Designing a nanobody against the SUI1 domain-containing protein of Halobacteriovoraceae bacterium

The target was the SUI1 domain-containing protein from Halobacteriovoraceae bacterium, and the sequence used may be only one domain of it. SUI1 domains are best known from the translation initiation factor eIF1. The binder was a nanobody of 125 residues, and both proteins are numbered sequentially along the chains shown here.

Target sequence: MPKINKKEEPNIIWSDEEGFDPKKNKQKKKKPNQQIIPAEITLEIKREKKGRGGKEVCVISAFPSGHDYFKDLTKKLKRLCGTGGTFKGDCIEIQGDQREKMQEFLKNLGFGVKFTGG

Starting nanobody: DVQLVESGGGLVNPGGSLRLSCAASGRSISTRATGWFRQAPGKEREFVVAIFGKHVFHDAVSLEGRFTISRDNAKNTVYLQINSLRPEDTAVYYCASPRDRGLGGGDFADEMGYWGQGTLVTVSS

Folding the sequences together gives this model.
Amino acid sequence: MPKINKKEEPNIIWSDEEGFDPKKNKQKKKKPNQQIIPAEITLEIKREKKGRGGKEVCVISAFPSGHDYFKDLTKKLKRLCGTGGTFKGDCIEIQGDQREKMQEFLKNLGFGVKFTGG
Amino acid sequence: DVQLVESGGGLVNPGGSLRLSCAASGRSISTRATGWFRQAPGKEREFVVAIFGKHVFHDAVSLEGRFTISRDNAKNTVYLQINSLRPEDTAVYYCASPRDRGLGGGDFADEMGYWGQGTLVTVSS
């Protein structure tokens, strides 16, 4: 039996971010109390354009979905960048082209940080 | 031991200015975060602005440009310049700093381990 099927199980953490889905799914699961260890996580940051104005946003992802740590991190990133932003549960959106400032801060927190895009 | 001592509060008229000071002893401000918070009567303490390294973290109030944080490493002191004071700025202002080097990803207030005694700012109505 040499075959190894590694299943990357999606994070099944449900958060209040699921409430933006127009399907109106209201069931909530118990939030995890897992400690976040930044050195074990490599965050991904990409730049996107949204809306008719082509406004730039940075999207941060590749972290445990729905965890309160990242909800709080979103507040800190907004304060760092001096811009708006939203925690979506599975990603963080920060308005403007803030990638380098955020990378510097997130690396100081101990995260790996990778720019993605294209 | 680490101590943070605020000064510079007082009674001012609307439209006036104050500079608050946070003198630190027991460790260097240049390698640690320092944050300013305020608590108005009957309200919860709120974050105003913080500095860590070259980074400044703003709350909505500080984004209006009325609040400017700065530091003087030689005096080991962090300042908060408050301009165009309004009655709603009336509060006890606290400086605070984490116990550890660096910042976490969580809420600023929860990460602070050292707090000053506070300095009262009163803006007449």

The structures and the outcomes below were all computed, not measured: each change in predicted binding reflects how a structure prediction model scored the interface of that variant. Whether any of these designs binds in reality is unknown.

The site lay mainly on two helical stretches of the target. One carried Y69, D72, L73, K76, R79 and L80, and the other carried E104, F105, N108 and L109. The loop residues D16 and E17 sat nearby. The surface was therefore mixed, with basic K76 and R79, acidic D72 and E104, and greasy L73, L80, F105 and L109 between them.

The starting nanobody met this surface with two loops and a little framework. In CDR2, K54 formed a salt bridge with target E104, D59 formed one with target R79, H55 lay against L80 and E104, and F57 covered K76, R79, L80 and F105. The backbone of H58 hydrogen-bonded to the backbone of R79. In CDR3, the backbones of G104 and G106 hydrogen-bonded to K76, and that of G105 paired with the backbone of L73. F108 rested on K76 and R79, and E111 formed a salt bridge with K76. From the framework, F47 touched R79 and L63 touched G82. This was the first current lead.

The first design carried D59→L, in CDR2. D59 had paired its negative charge with the positive charge of target R79. Logged D59→L. Predicted affinity for the target: much worsened. The model no longer placed L59 against the target with any confidence. A likely reason is that leucine has no charge to offer R79. The current lead stayed as it was.

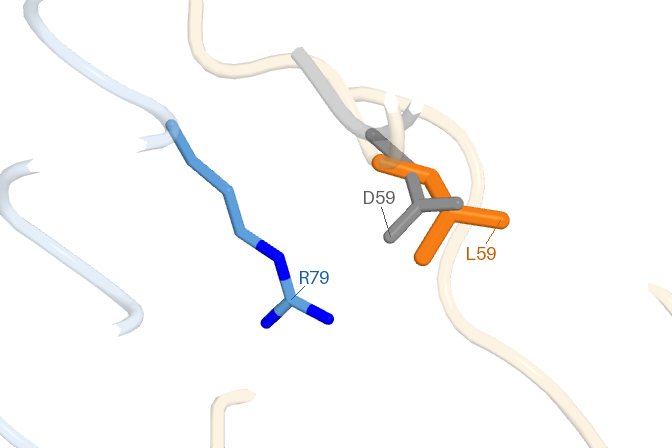
Close-up of D59→L near target R79, with the old side chain in gray, the new one in orange and the target's residues in blue. These views use one predicted model apiece and draw its polar contacts as dashes; the text counts only contacts that most of the models share.

The next design carried G106→Y, in CDR3. G106 had no side chain, and its contribution was a backbone hydrogen bond to target K76. By the model's estimate, G106→Y likely disfavors complex formation, and by a large margin. Y106 had no reliable placement at the interface. The bulk of a tyrosine ring, where glycine had left space, probably could not be accommodated. The substitution was not kept.

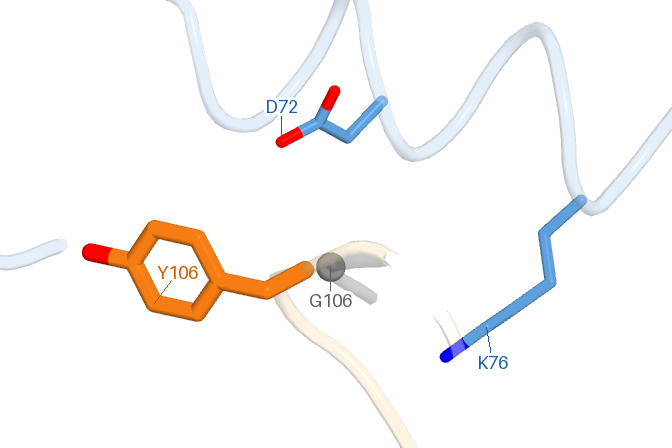
Close-up of G106→Y near target D72 and K76.

Two positions earlier in the same loop, the next design carried G104→L. G104 had also given a backbone hydrogen bond to target K76. Variant G104→L behaved as a compromised binder in the prediction, plainly weaker than the current lead. L104 held no lasting contact with the target, and the whole pose moved. The added side chain probably disturbed a stretch of loop that had worked through its backbone. The lead was unchanged.

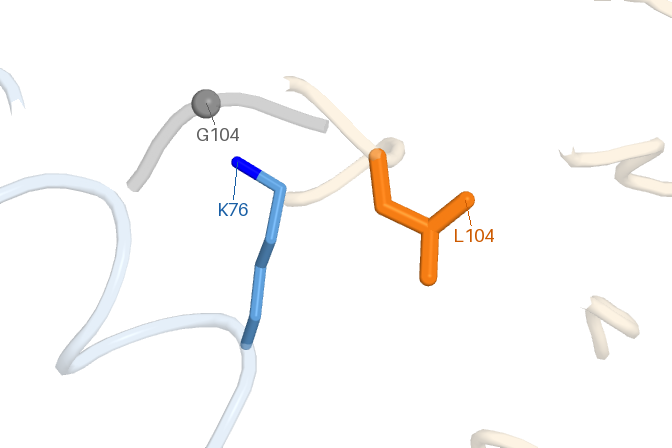
Close-up of G104→L near target K76.

The next design paired F57→G in CDR2 with G105→L in CDR3. F57 had laid its ring over target K76, R79, L80 and F105, while G105 had paired backbone to backbone with L73. Logged F57→G with G105→L. Predicted affinity for the target: much worsened. Neither new residue was placed with confidence. One substitution stripped away a large apolar surface and the other added bulk to a glycine, so either could have done the damage, and this pair cannot separate them. Neither was carried forward.

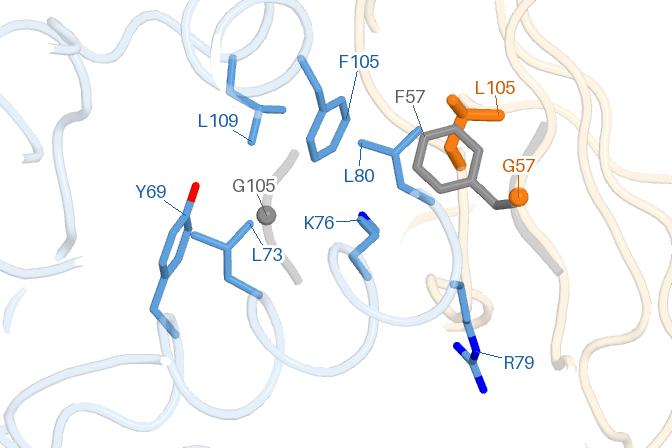
Close-up of F57→G and G105→L, with target Y69, L73, K76, R79, L80, F105 and L109 drawn.

Position 104 came up again, this time as G104→Y alone. The glycine's role was still its backbone hydrogen bond to target K76. The model indicated that G104→Y likely disfavors complex formation, to a plain but not extreme degree. Y104 kept that hydrogen bond, and the neighboring L103 now lay against K76, but framework residue L63 lost its contact with G82. Keeping the bond was evidently not enough. As with leucine, the likely problem was side-chain bulk at a glycine. The lead again stood.

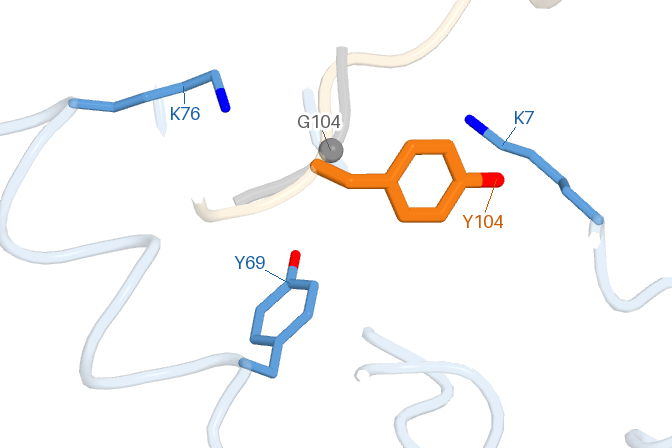
Close-up of G104→Y near target K7, Y69 and K76.

The next design carried H55→F, in CDR2. H55 had rested on target L80 and E104. Variant H55→F behaved as an improved binder in the prediction, and the gain was large. F55 kept both of those contacts and added F105 and N108. Phenylalanine is more apolar than histidine, which probably suited the greasy patch formed by L80 and F105. H55→F was carried forward, and the nanobody containing it became the current lead.

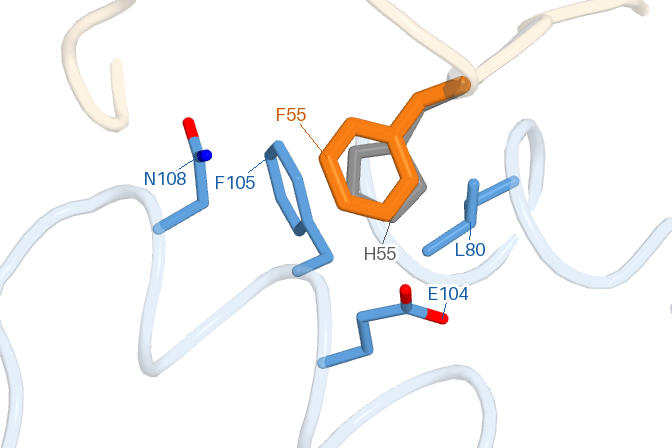
Close-up of H55→F near target L80, E104, F105 and N108.

On this new lead, the next design combined G104→Y with E111→D, both in CDR3. G104 still offered its backbone hydrogen bond to target K76, and E111 still held its salt bridge with the same lysine. Logged G104→Y with E111→D. Predicted affinity for the target: worsened. D111 preserved the salt bridge, as its matching charge would allow. Y104 gave up the hydrogen bond and lay against Y69 and L109 instead, the pose shifted, and G105 lost its backbone pairing with L73. The earlier single substitution makes Y104 a reasonable suspect, but the pair does not clear D111. The lead was kept.

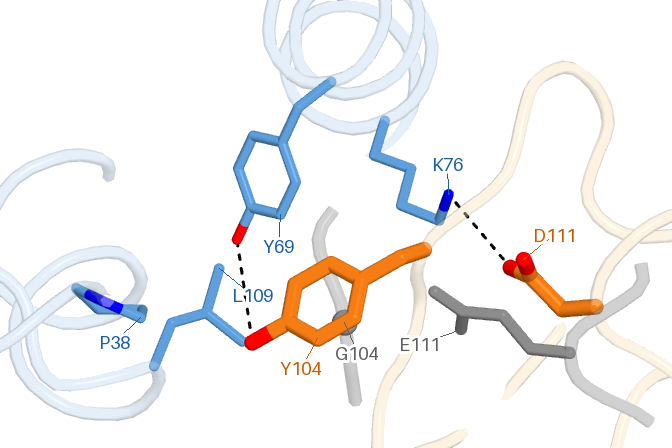
Close-up of G104→Y and E111→D, with target P38, Y69, K76 and L109 drawn.

The next design joined F57→I in CDR2 to D107→G in CDR3. In the current lead F57 covered target R79, L80 and F105, while D107 made only marginal contact with D72 and R79. In the model's terms, F57→I with D107→G likely disfavors complex formation, and strongly. Neither new side chain had a dependable position. Isoleucine is apolar but smaller than phenylalanine and has no ring, which may have mattered on this broad patch. The loss of D107 could also have contributed. Both substitutions were dropped.

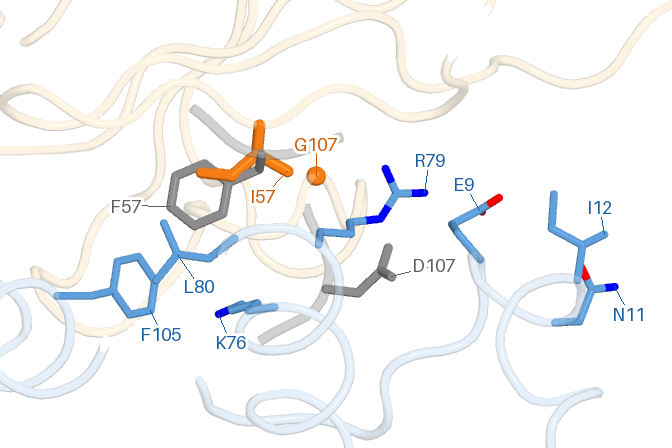
Close-up of F57→I and D107→G, with target E9, N11, I12, K76, R79, L80 and F105 drawn.

The next design combined V56→F in CDR2 with L103→F in CDR3. V56 only grazed target R79 and L80, and L103 lay against F105. Variant V56→F with L103→F behaved as a binder equivalent to the current lead, as far as the model could tell. F56 grazed the same two residues. F103 moved from F105 to K76, and the pose shifted. Exchanging one apolar side chain for another probably kept enough of the character of both positions. With no predicted gain, the lead stayed in place.

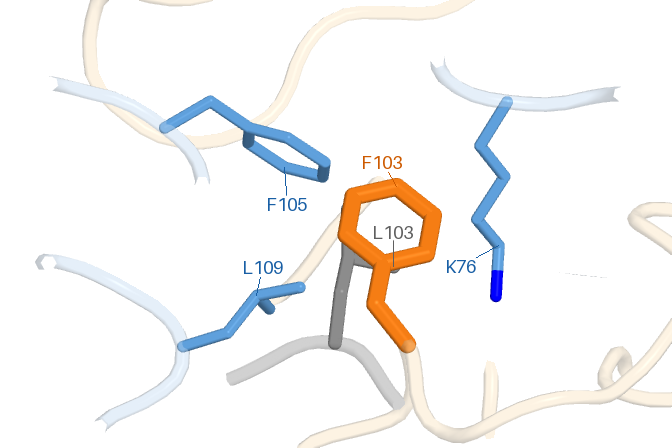
Close-up of L103→F near target K76, F105 and L109.

Next came F108→Y together with G113→E, both in CDR3. F108 rested on target K76 and R79, while G113 had no lasting contact. Logged F108→Y with G113→E. Predicted affinity for the target: worsened. Y108 still covered K76 and R79, and E113 still reached nothing steadily, but the pose shifted and L103 lost its contact with F105. That lost apolar contact may account for part of the result. Which substitution caused it cannot be told, and neither was kept.

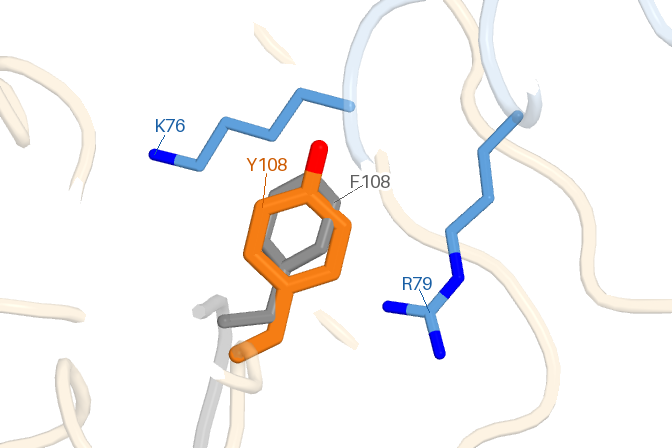
Close-up of F108→Y near target K76 and R79.

Position 113 was then changed alone, as G113→D. In the current lead, G113 made no steady contact with the target. According to the model, G113→D likely leaves complex formation unaffected. D113 made no steady contact either, although the pose shifted somewhat. A residue outside the contact surface would be expected to matter little. The lead remained without it.

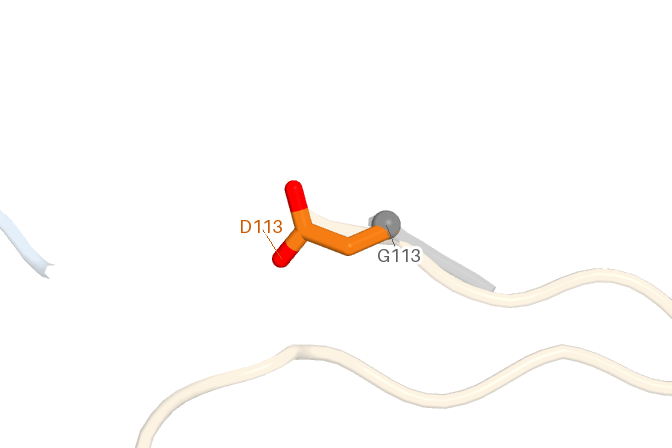
Close-up of G113→D, where no target residue is close enough to be drawn.

The next design returned to CDR2 with D59→E. In the pose of the current lead, D59 had no steady target contact, although in the starting nanobody it had paired with R79. Variant D59→E behaved as a binder equivalent to the current lead in the prediction. E59 did form a salt bridge with R79, and the pose shifted. Glutamate keeps the negative charge that leucine had removed, which fits the different fates of the two substitutions. Why the regained salt bridge brought no predicted gain is not explained by the contacts. D59 was retained.

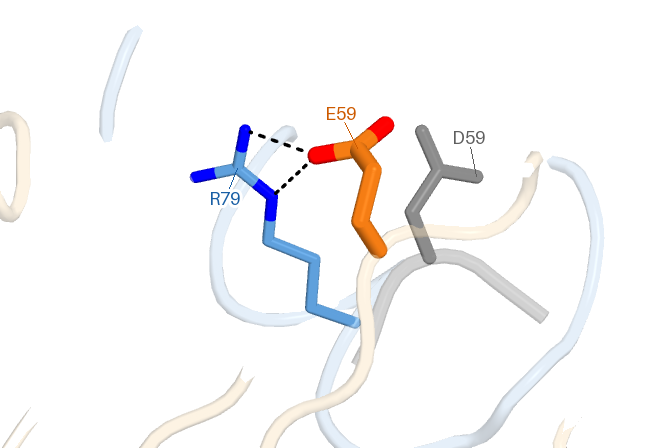
Close-up of D59→E near target R79.

The next design combined F57→P in CDR2 with G113→Y in CDR3. F57 lay over target R79, L80 and F105, and G113 had no steady contact. Logged F57→P with G113→Y. Predicted affinity for the target: much worsened. Neither P57 nor Y113 was confidently placed. Proline lacks the aromatic ring of phenylalanine, so losing F57 is a plausible cause, but Y113 was never examined by itself. The lead did not change.

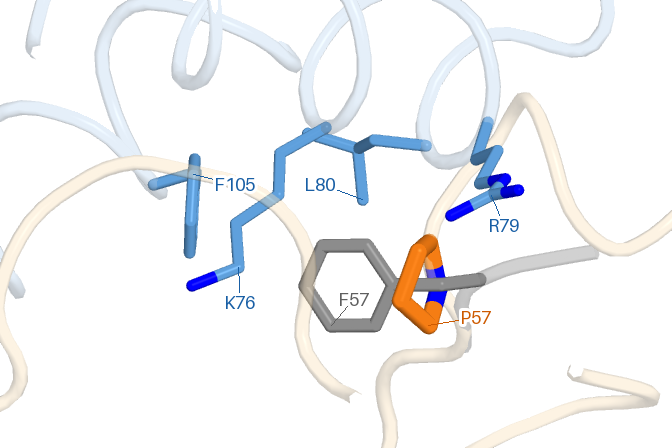
Close-up of F57→P near target K76, R79, L80 and F105.

The next design carried D110→A, in CDR3. D110 had no steady contact with the target. The prediction was that D110→A likely leaves complex formation unaffected. A110 made no steady contact either, and the pose shifted. With no partner for the aspartate's charge, its removal probably cost little. The lead kept D110.

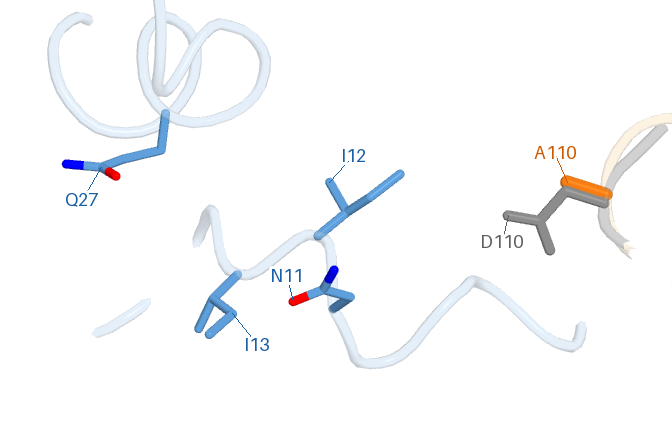
Close-up of D110→A, with target N11, I12, I13 and Q27 drawn.

The next design paired F52→Y in CDR2 with G113→D in CDR3. F52 only brushed target N108, and G113 touched nothing steadily. Variant F52→Y with G113→D behaved as an improved binder in the prediction, by a plain margin. Y52 brushed N108 much as before, D113 came just within reach of E17, and the pose shifted. Both D113 and E17 are acidic, so that contact is an unlikely source of the gain. G113→D alone had been about even, which points to F52→Y or to the combination, though the contacts do not show how. Both substitutions were carried forward alongside H55→F, giving a new current lead.

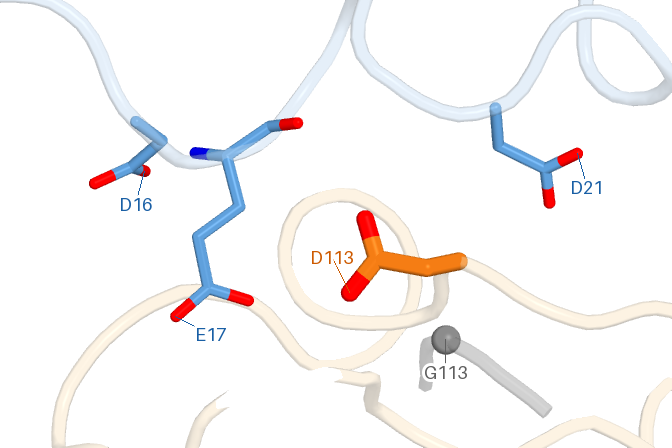
Close-up of G113→D, from the design that also carried F52→Y, near target D16, E17 and D21.

The next design carried A109→Y, in CDR3. A109 had no steady contact with the target. Logged A109→Y. Predicted affinity for the target: maintained. Y109 found no steady contact of its own. The pose shifted, and K54 now lay against E104. The large side chain was apparently tolerated because it sat away from the main contacts. The lead stayed as it was.

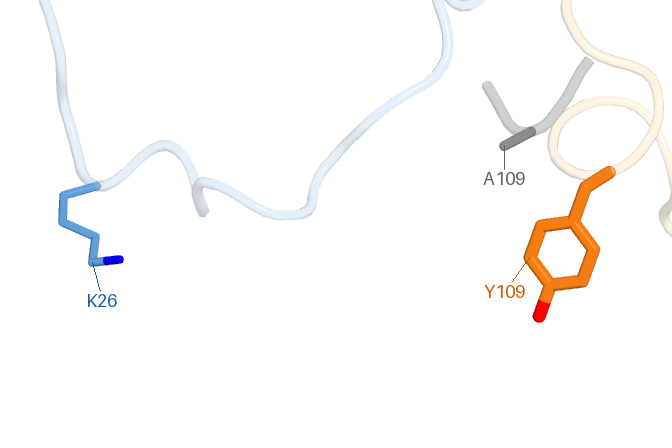
Close-up of A109→Y near target K26.

The best design overall was therefore the starting nanobody with H55→F, F52→Y and G113→D. Its predicted binding was far better than that of the starting design, and the model was moderately confident in its interface.

Final nanobody: DVQLVESGGGLVNPGGSLRLSCAASGRSISTRATGWFRQAPGKEREFVVAIYGKFVFHDAVSLEGRFTISRDNAKNTVYLQINSLRPEDTAVYYCASPRDRGLGGGDFADEMDYWGQGTLVTVSS

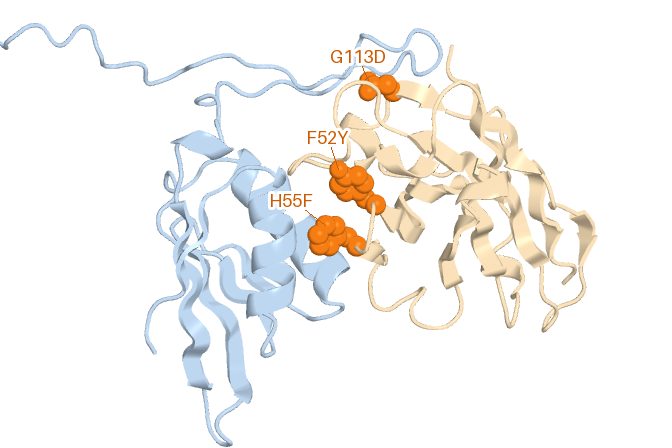
The whole final complex, with the target in pale blue, the binder in pale orange and the side chains that differ from the start as orange spheres.

What this target wants from a binder, as far as the predictions go, is an apolar, aromatic core framed by matched charges. Binder position 55 favored phenylalanine, which reached L80, E104, F105 and N108 on the target. Position 57 also appeared to need its phenylalanine: glycine, isoleucine and proline all came with large predicted losses, though each arrived with a second substitution. Position 103 tolerated leucine or phenylalanine, the latter seen only beside V56→F. Phenylalanine at 108 is the safer choice, since tyrosine was seen only in a weaker pair.

Around that core, the predictions favored an acidic residue at 59, facing R79. Aspartate and glutamate were about even there, and leucine was much worse. E111 facing K76 and K54 facing E104 follow the same logic of opposite charges, but K54 was never varied and E111 only in company.

The glycines at 104, 105 and 106 are best left alone. They met K76 and L73 through their backbones. Leucine and tyrosine at 104 and tyrosine at 106 each lowered predicted binding on their own, while leucine at 105 was seen only in a failing pair. Positions 109, 110 and 113 left more freedom: A109→Y, D110→A and G113→D were each roughly neutral alone. Glutamate and tyrosine at 113 remain uncertain, because both appeared only in weaker pairs. Tyrosine at 52 is worth keeping with aspartate at 113, and testing it alone would show whether it accounts for the gain.